# Nanobody mutants against lipoate--protein ligase

The target is lipoate--protein ligase from Nitrososphaerota.

Target sequence: MKNLANIFKAKKLIKISMSYDNKKNVIGSIKITGDFFIHPEETLETLEDNLANTKLERNEISKKVEESLKNSEAFGFDVNSMTDAIMGCLKNE

Starting nanobody, numbered sequentially along the chain: EVQLVESGGGLVQPGRSLTLSCAASGFTVSDYIMGWYRQAPGKQRELVAAIVGDDTYYADSVKGRFTISRDNAKNSIYLQMNSLRPEDTALYYCAARNYDWSRFRYWGQGTQVTVSS

The predicted pose of the binder on its target:
Amino acid sequence: MKNLANIFKAKKLIKISMSYDNKKNVIGSIKITGDFFIHPEETLETLEDNLANTKLERNEISKKVEESLKNSEAFGFDVNSMTDAIMGCLKNE
Amino acid sequence: EVQLVESGGGLVQPGRSLTLSCAASGFTVSDYIMGWYRQAPGKQRELVAAIVGDDTYYADSVKGRFTISRDNAKNSIYLQMNSLRPEDTALYYCAARNYDWSRFRYWGQGTQVTVSS
């Protein structure tokens, strides 16, 4: 497991911290923070949970982000910018 | 020690205005995401307004009537409530979240707002 991180500027700042299995190309655990806002607040924890054990590949990540956010309101990012923030962790390796 | 102290609640007639204050200690409000929540009897706590840097967010039910603001010199946030309605009756809470948290963790004890004839 490696520790990966990214700081990405969407409309608001997104900070990603994750454990990553580079042999399987899979997220272990992930923490998403920043100066964005999500309602209901539990949505962010749901997204983090759904991303656990997910292949770190754009189509898989985008699908999980979209599914996790579908009944929420987000301020400061959208599905595409959150996906970019998460995928950016590989560029910082 | 972190503390959030709300004030300014009270009994007001429909259509009137009220300003809530929240004084913070133990942290700097401009470094945090700050919010106002409310809880009516028998209902879940709901977000009313939030301030993130210079940006604001409002629940649809209060948009155009309520204004959140921040005074960094007094380390405080405010909620200006105009055109109050009976359905705004609730216990109003000040809350804070830093940028490394996924949820609001600092909460005040609340100030009661009652809108009634």
């Amino acid at each position: 497991m490696k520790n990966l991180a990214n700081i990405f500027k969407a409309k608001k700042l997104i900070k990603i911290s994750m454990s990553y299995d580079n042999k399987k190309n899979v997220i272990g655990s992930i923490k998403i923070t920043g100066d964005f806002f999500i309602h209901p607040e539990e949505t962010l924890e749901t997204l983090e949970d759904n991303l656990a054990n997910t292949k770190l590949e754009r189509n898989e990540i985008s699908k999980k982000v979209e599914e996790s956010l579908k009944n929420s309101e987000a301020f400061g990012f959208d599905v595409n910018s959150m996906t970019d923030a998460i995928m950016g962790c590989l560029k910082n390796e | 020690e972190v503390q959030l102290v709300e004030s300014g609640g009270g009994l007001v007639q429909p259509g009137r205005s009220l300003t809530l204050s929240c004084a913070a200690s133990g942290f700097t409000v401009s470094d945090y995401i700050m919010g106002w929540y409310r809880q009516a009897p028998g209902k879940q706590r709901e977000l009313v307004a939030a301030i993130v840097g210079d940006d604001t967010y409002y629940a649809d039910s209060v948009k155009g009537r309520f204004t959140i603001s921040r005074d960094n010199a007094k380390n405080s946030i405010y909620l200006q409530m105009n055109s109050l309605r009976p359905e705004d009756t609730a216990l109003y809470y000040c809350a804070a979240r830093n940028y490394d948290w996924s949820r609001f963790r600092y909460w005040g004890q609340g100030t009661q707002v009652t809108v009634s004839s």

All structures and changes in binding here are predictions, not measurements.

## 1. R103Y

The swap puts an aromatic ring in place of the positively charged R103 in the binder's CDR3. The starting design, which serves as the baseline, has no reliable placement on the target, so the arginine's partners are unknown. The predicted effect is negative, and R103 stays. The mutant cannot be placed either, leaving no contacts to explain the loss.

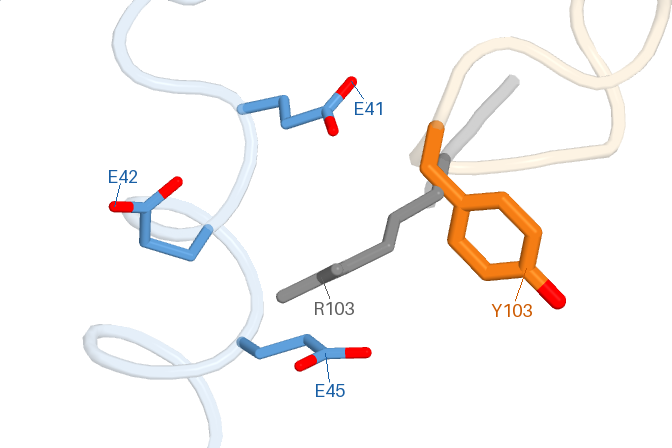
R103Y, with the old side chain in gray, the new one in orange, and target E41, E42 and E45 in blue. These views use one predicted model apiece and draw its polar contacts as dashes; some don't hold up in repeat predictions, and the text doesn't count them.

## 2. Y57S

Binder Y57 in CDR2, whose partners are also unknown, shrinks to serine. This is expected to reduce affinity, so tyrosine is retained. The binding mode remains uncertain and offers no structural reason.

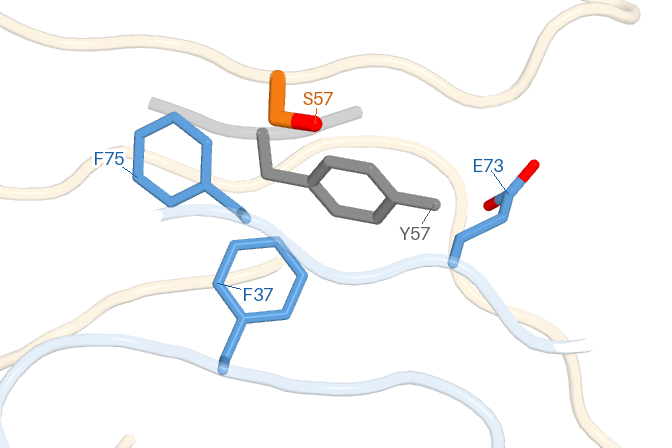
Y57S beside target F37, E73 and F75.

## 3. Y99A

Alanine replaces Y99 in the binder's CDR3, another residue with no assignable contacts. The result is a large predicted gain, and Y99A enters the baseline. The nanobody now docks in a defined way: A99 rests against target G34 and D35 and forms a main-chain-to-main-chain hydrogen bond with G34. Such a bond requires a close approach, which the bulky tyrosine probably obstructs.

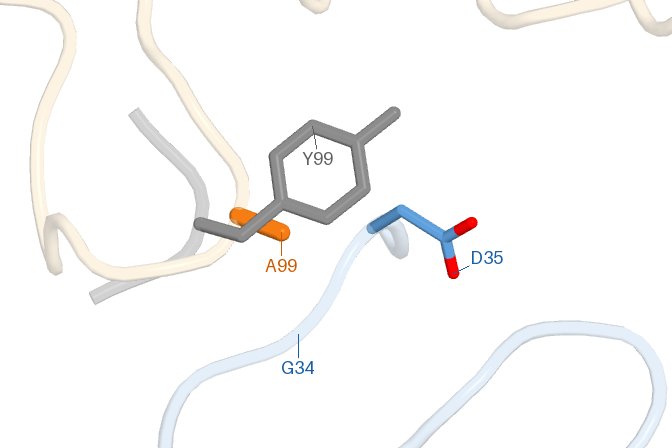
Y99A with target G34 and D35.

## 4. A99T

Binder A99, which lies against target G34 and D35, becomes threonine. A loss is predicted, and alanine stays. T99 preserves those contacts, including the backbone bond, and even adds a hydrogen bond to target K15. The contacts alone do not explain the result, though a branched side chain may fit this close approach less comfortably than a methyl group.

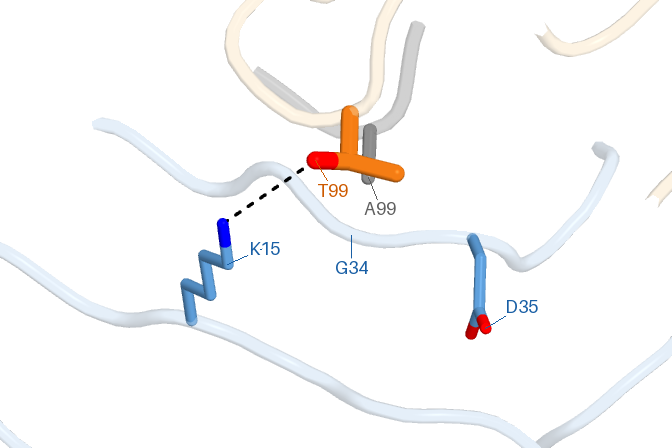
A99T near target K15, G34 and D35.

## 5. Y57M

In the baseline, binder Y57 sits against target F37 and F75; this mutant puts methionine there. Predicted affinity is essentially unchanged, and the swap is not adopted. M57 still meets target F37 but trades F75 for E73. Given the earlier loss with serine, a large side chain with nonpolar surface may be what matters, although that swap was made in a different baseline.

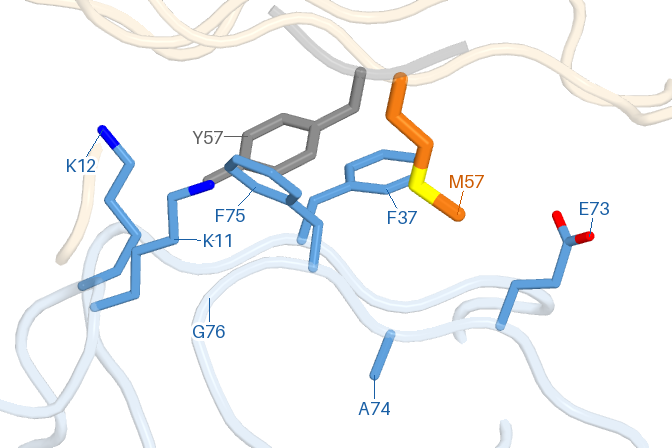
Y57M among target residues including F37, E73 and F75.

## 6. R97F

Phenylalanine replaces R97 in the binder's CDR3, which hydrogen-bonds to the target backbone at G34 and F36. The predicted effect is strongly negative, so the baseline holds. The mutant no longer docks convincingly, probably because the ring cannot donate hydrogen bonds as arginine's guanidinium group does.

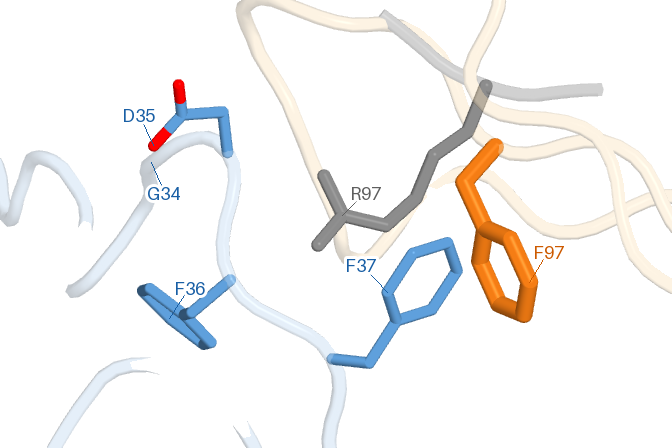
R97F facing target G34, D35, F36 and F37.

## 7. R97K

The same arginine, bonded to the main chain of target G34 and F36, is swapped for lysine. The predicted effect is neutral, and R97 is kept. K97 only grazes those two residues, while a salt bridge appears elsewhere, between binder D55 and target K11. A long, positive side chain may be enough here, or the new bridge may offset the missing bonds.

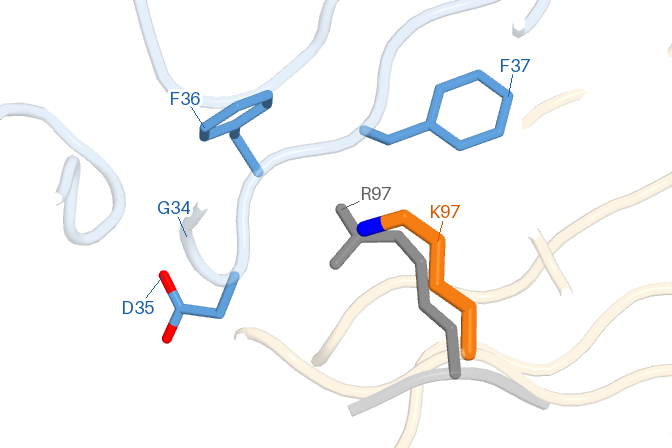
R97K alongside target G34 through F37.

## 8. R97Y

This mutant puts tyrosine in place of binder R97, the partner of the target backbone at G34 and F36. It is expected to reduce affinity sharply and is set aside. No dependable binding mode remains. Tyrosine can donate a hydrogen bond, but its rigid, uncharged ring is probably a poor substitute for a flexible cation.

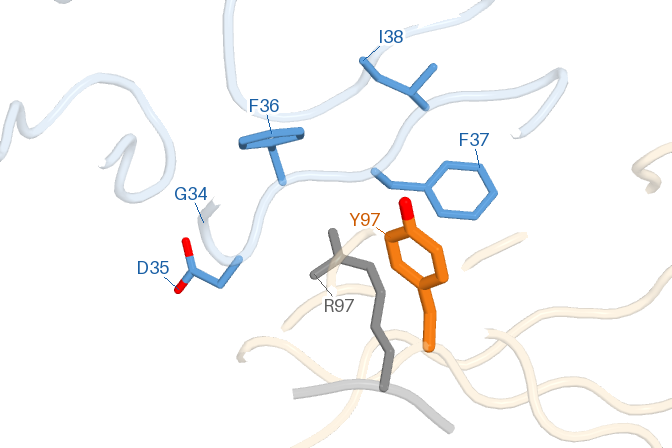
R97Y with target G34 through I38.

## 9. R97N

Asparagine, short and polar, takes the position from which binder R97 reaches target G34 and F36. A large predicted loss follows, and arginine stays. The nanobody's placement becomes uncertain. Polarity alone seems insufficient, since the amide lacks the length and charge that arginine and lysine share.

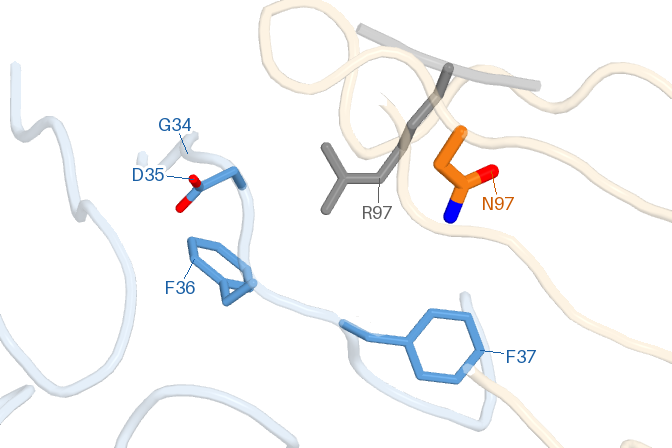
R97N near target G34, D35, F36 and F37.

## 10. R103S

Binder R103, which in the baseline leans on target E41 and forms a salt bridge with E45, becomes serine. The predicted effect is negative, and the swap is dropped. The nanobody still docks, but S103 makes no lasting contact with the target. Serine presumably lacks both the reach and the charge to engage this acidic helix.

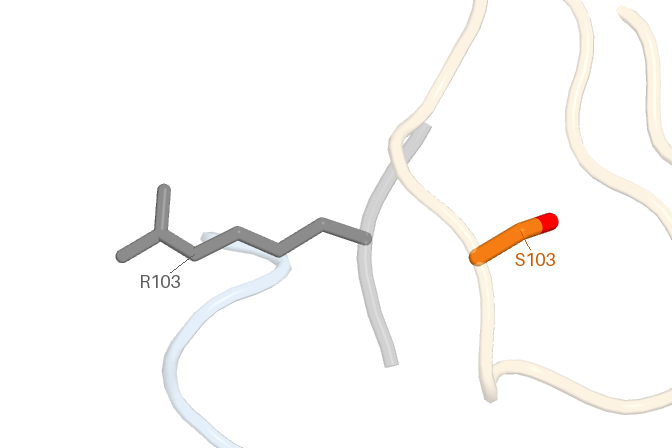
R103S, with the old binder superimposed on the new pose and no target residue near enough to draw.

## 11. R97N+F104I

Two CDR3 swaps come together. Binder R97 bonds to the backbone of target G34 and F36, while binder F104 contacts target F37 and hydrogen-bonds through its own backbone to target E41. The pair is expected to reduce affinity greatly, and neither swap is kept. The complex has no trustworthy arrangement. Because R97N alone already gives a large predicted loss, the effect of F104I cannot be judged.

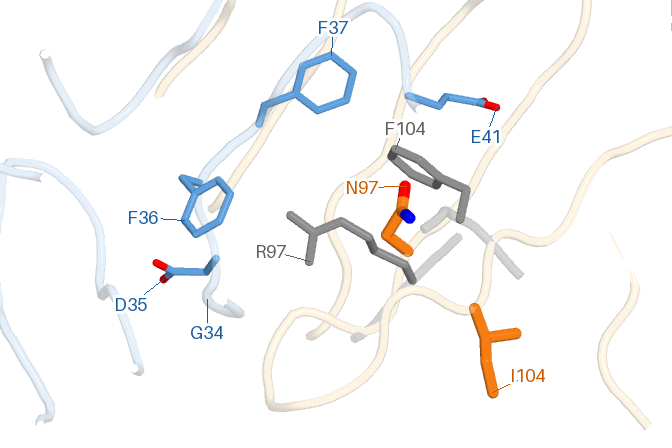
R97N+F104I with target G34 through F37 and E41.

## 12. M34F

Phenylalanine replaces M34 in the binder's CDR1, which has no consistent target partner. Little change in affinity is predicted, and methionine remains. F34 finds no partner either, likely because this position usually points into the nanobody's core.

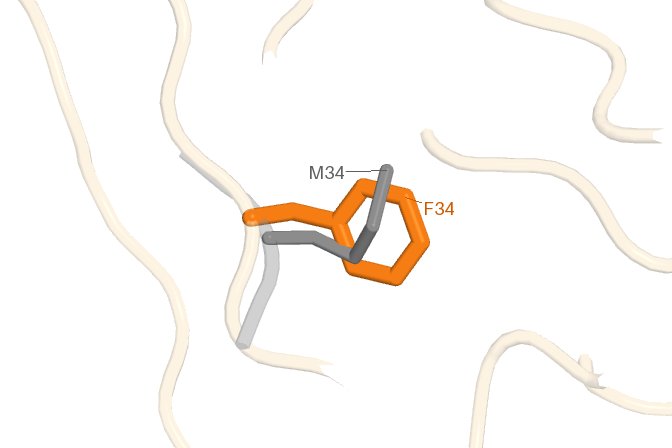
M34F, with no target residue close enough to show.

## 13. R103L

Leucine replaces binder R103, the residue that touches target E41 and pairs with E45. The predicted loss is large, so the baseline is unchanged. The mutant has no well-defined position on the target. Like serine, leucine cannot form the salt bridge, and it may fare worse because it also puts nonpolar bulk beside carboxylates that need water or a countercharge.

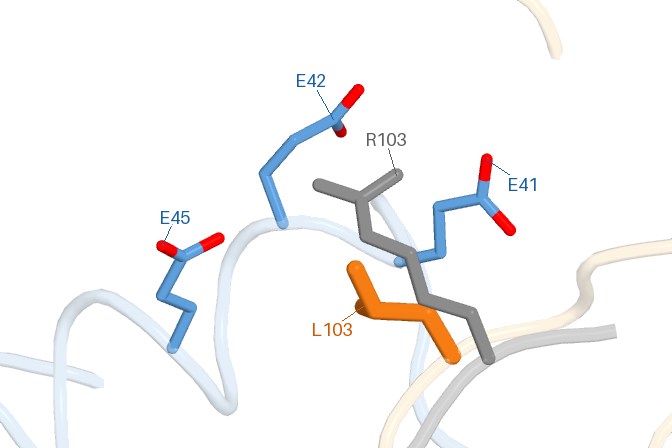
R103L beside target E41, E42 and E45.

## 14. D100E

D100 in the binder's CDR3, salt-bridged to target K15, is lengthened to glutamate. Predicted binding stays about level, and aspartate is retained. E100 makes the same bridge, suggesting that the flexible lysine accommodates either length of acid.

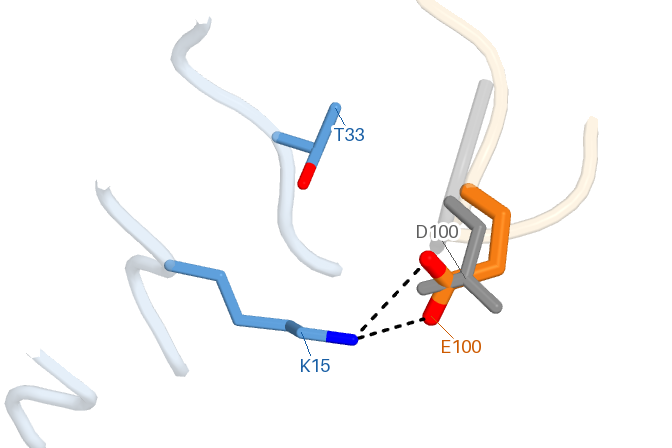
D100E with target K15 and T33.

## 15. V52T

Threonine replaces V52 in the binder's CDR2, which touches target K12 and D35 and hydrogen-bonds to K12 through its own backbone. The predicted effect is positive, and V52T joins Y99A in the baseline. T52 keeps both interactions with target K12, contacts F75 and gains a hydrogen bond to the backbone of D35. Threonine has nearly valine's shape, so its hydroxyl probably satisfies a polar group without disturbing the fit.

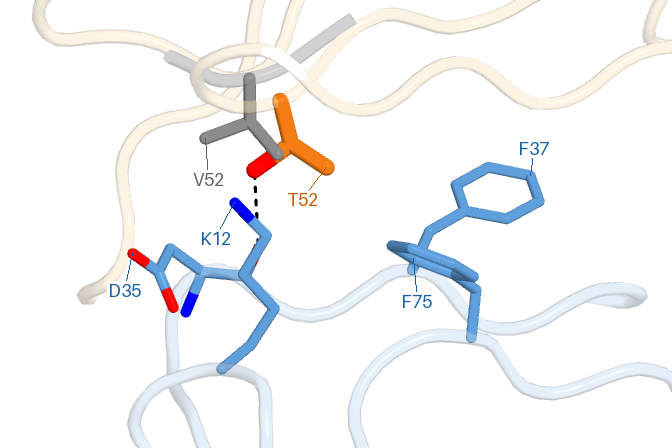
V52T among target K12, D35, F37 and F75.

## 16. D55F+W101E

Binder D55 in CDR2 touches target K12 and F75 and forms a salt bridge with K12, while binder W101 in CDR3 only brushes target T33. Swapping them for phenylalanine and glutamate, respectively, is expected to enhance affinity greatly, and both swaps are carried forward.

F55 nestles against target K11, K12, F75 and G76, whereas E101 has no persistent partner. Elsewhere, binder Y37 gains a hydrogen bond to target E41, binder Y57 shifts its packing and hydrogen bond from target E73 to H39, and binder T52 loses its backbone bond to target K12. The new ring plausibly suits the nonpolar surface formed by the lysine stems and F75, and removing a little-used tryptophan may also help. Neither swap is tested alone, so the credit cannot be divided.

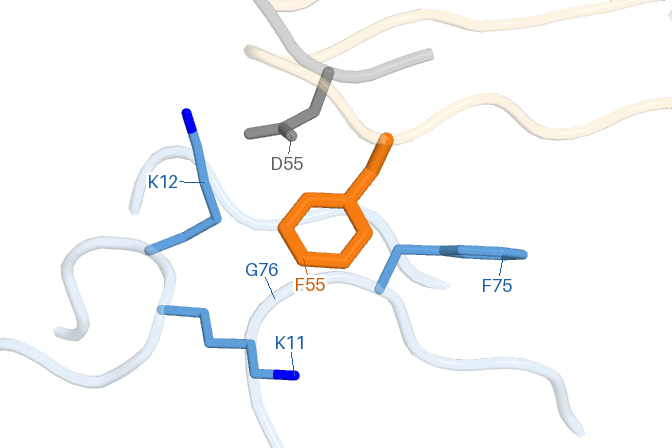
D55F with target K11, K12, F75 and G76.

## What the predictions favor

The best design overall is Y99A+V52T+D55F+W101E, with a large predicted gain over the start and a confidently modelled interface.

Final sequence: EVQLVESGGGLVQPGRSLTLSCAASGFTVSDYIMGWYRQAPGKQRELVAAITGDFTYYADSVKGRFTISRDNAKNSIYLQMNSLRPEDTALYYCAARNADESRFRYWGQGTQVTVSS

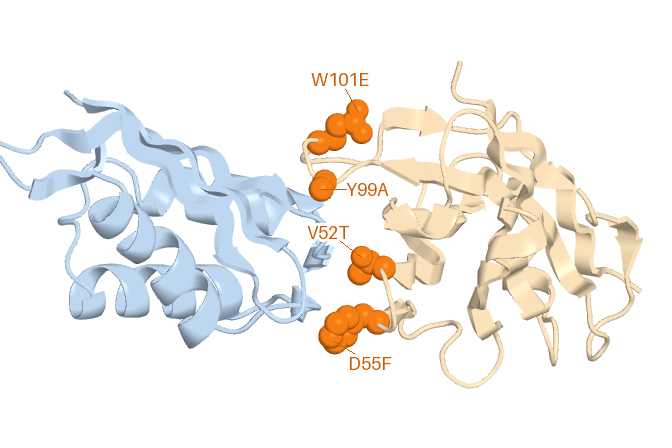
The final complex, with the target in pale blue, the binder in pale orange and side chains that differ from the start as orange spheres.

The predictions favor a binder that engages the target's backbone from G34 to F36. That means a small alanine at binder position 99, a hydroxyl-bearing threonine at 52, and a long cation at 97, either arginine or lysine. Complementary charges surround this patch: binder R103 pairs with target E45, and either acid at binder position 100 pairs with target K15.

The target's aromatic residues attract nonpolar partners in the model. Binder L47, A50, Y57 and F104 gather around target F37, with methionine tolerated at 57 in an earlier baseline. Binder F55, favored in combination with E101, covers target F75 and the nearby lysine stems.

On the binder, the predictions argue against tyrosine or threonine at 99, aromatic or short neutral residues at 97, uncharged replacements for R103, and serine at 57.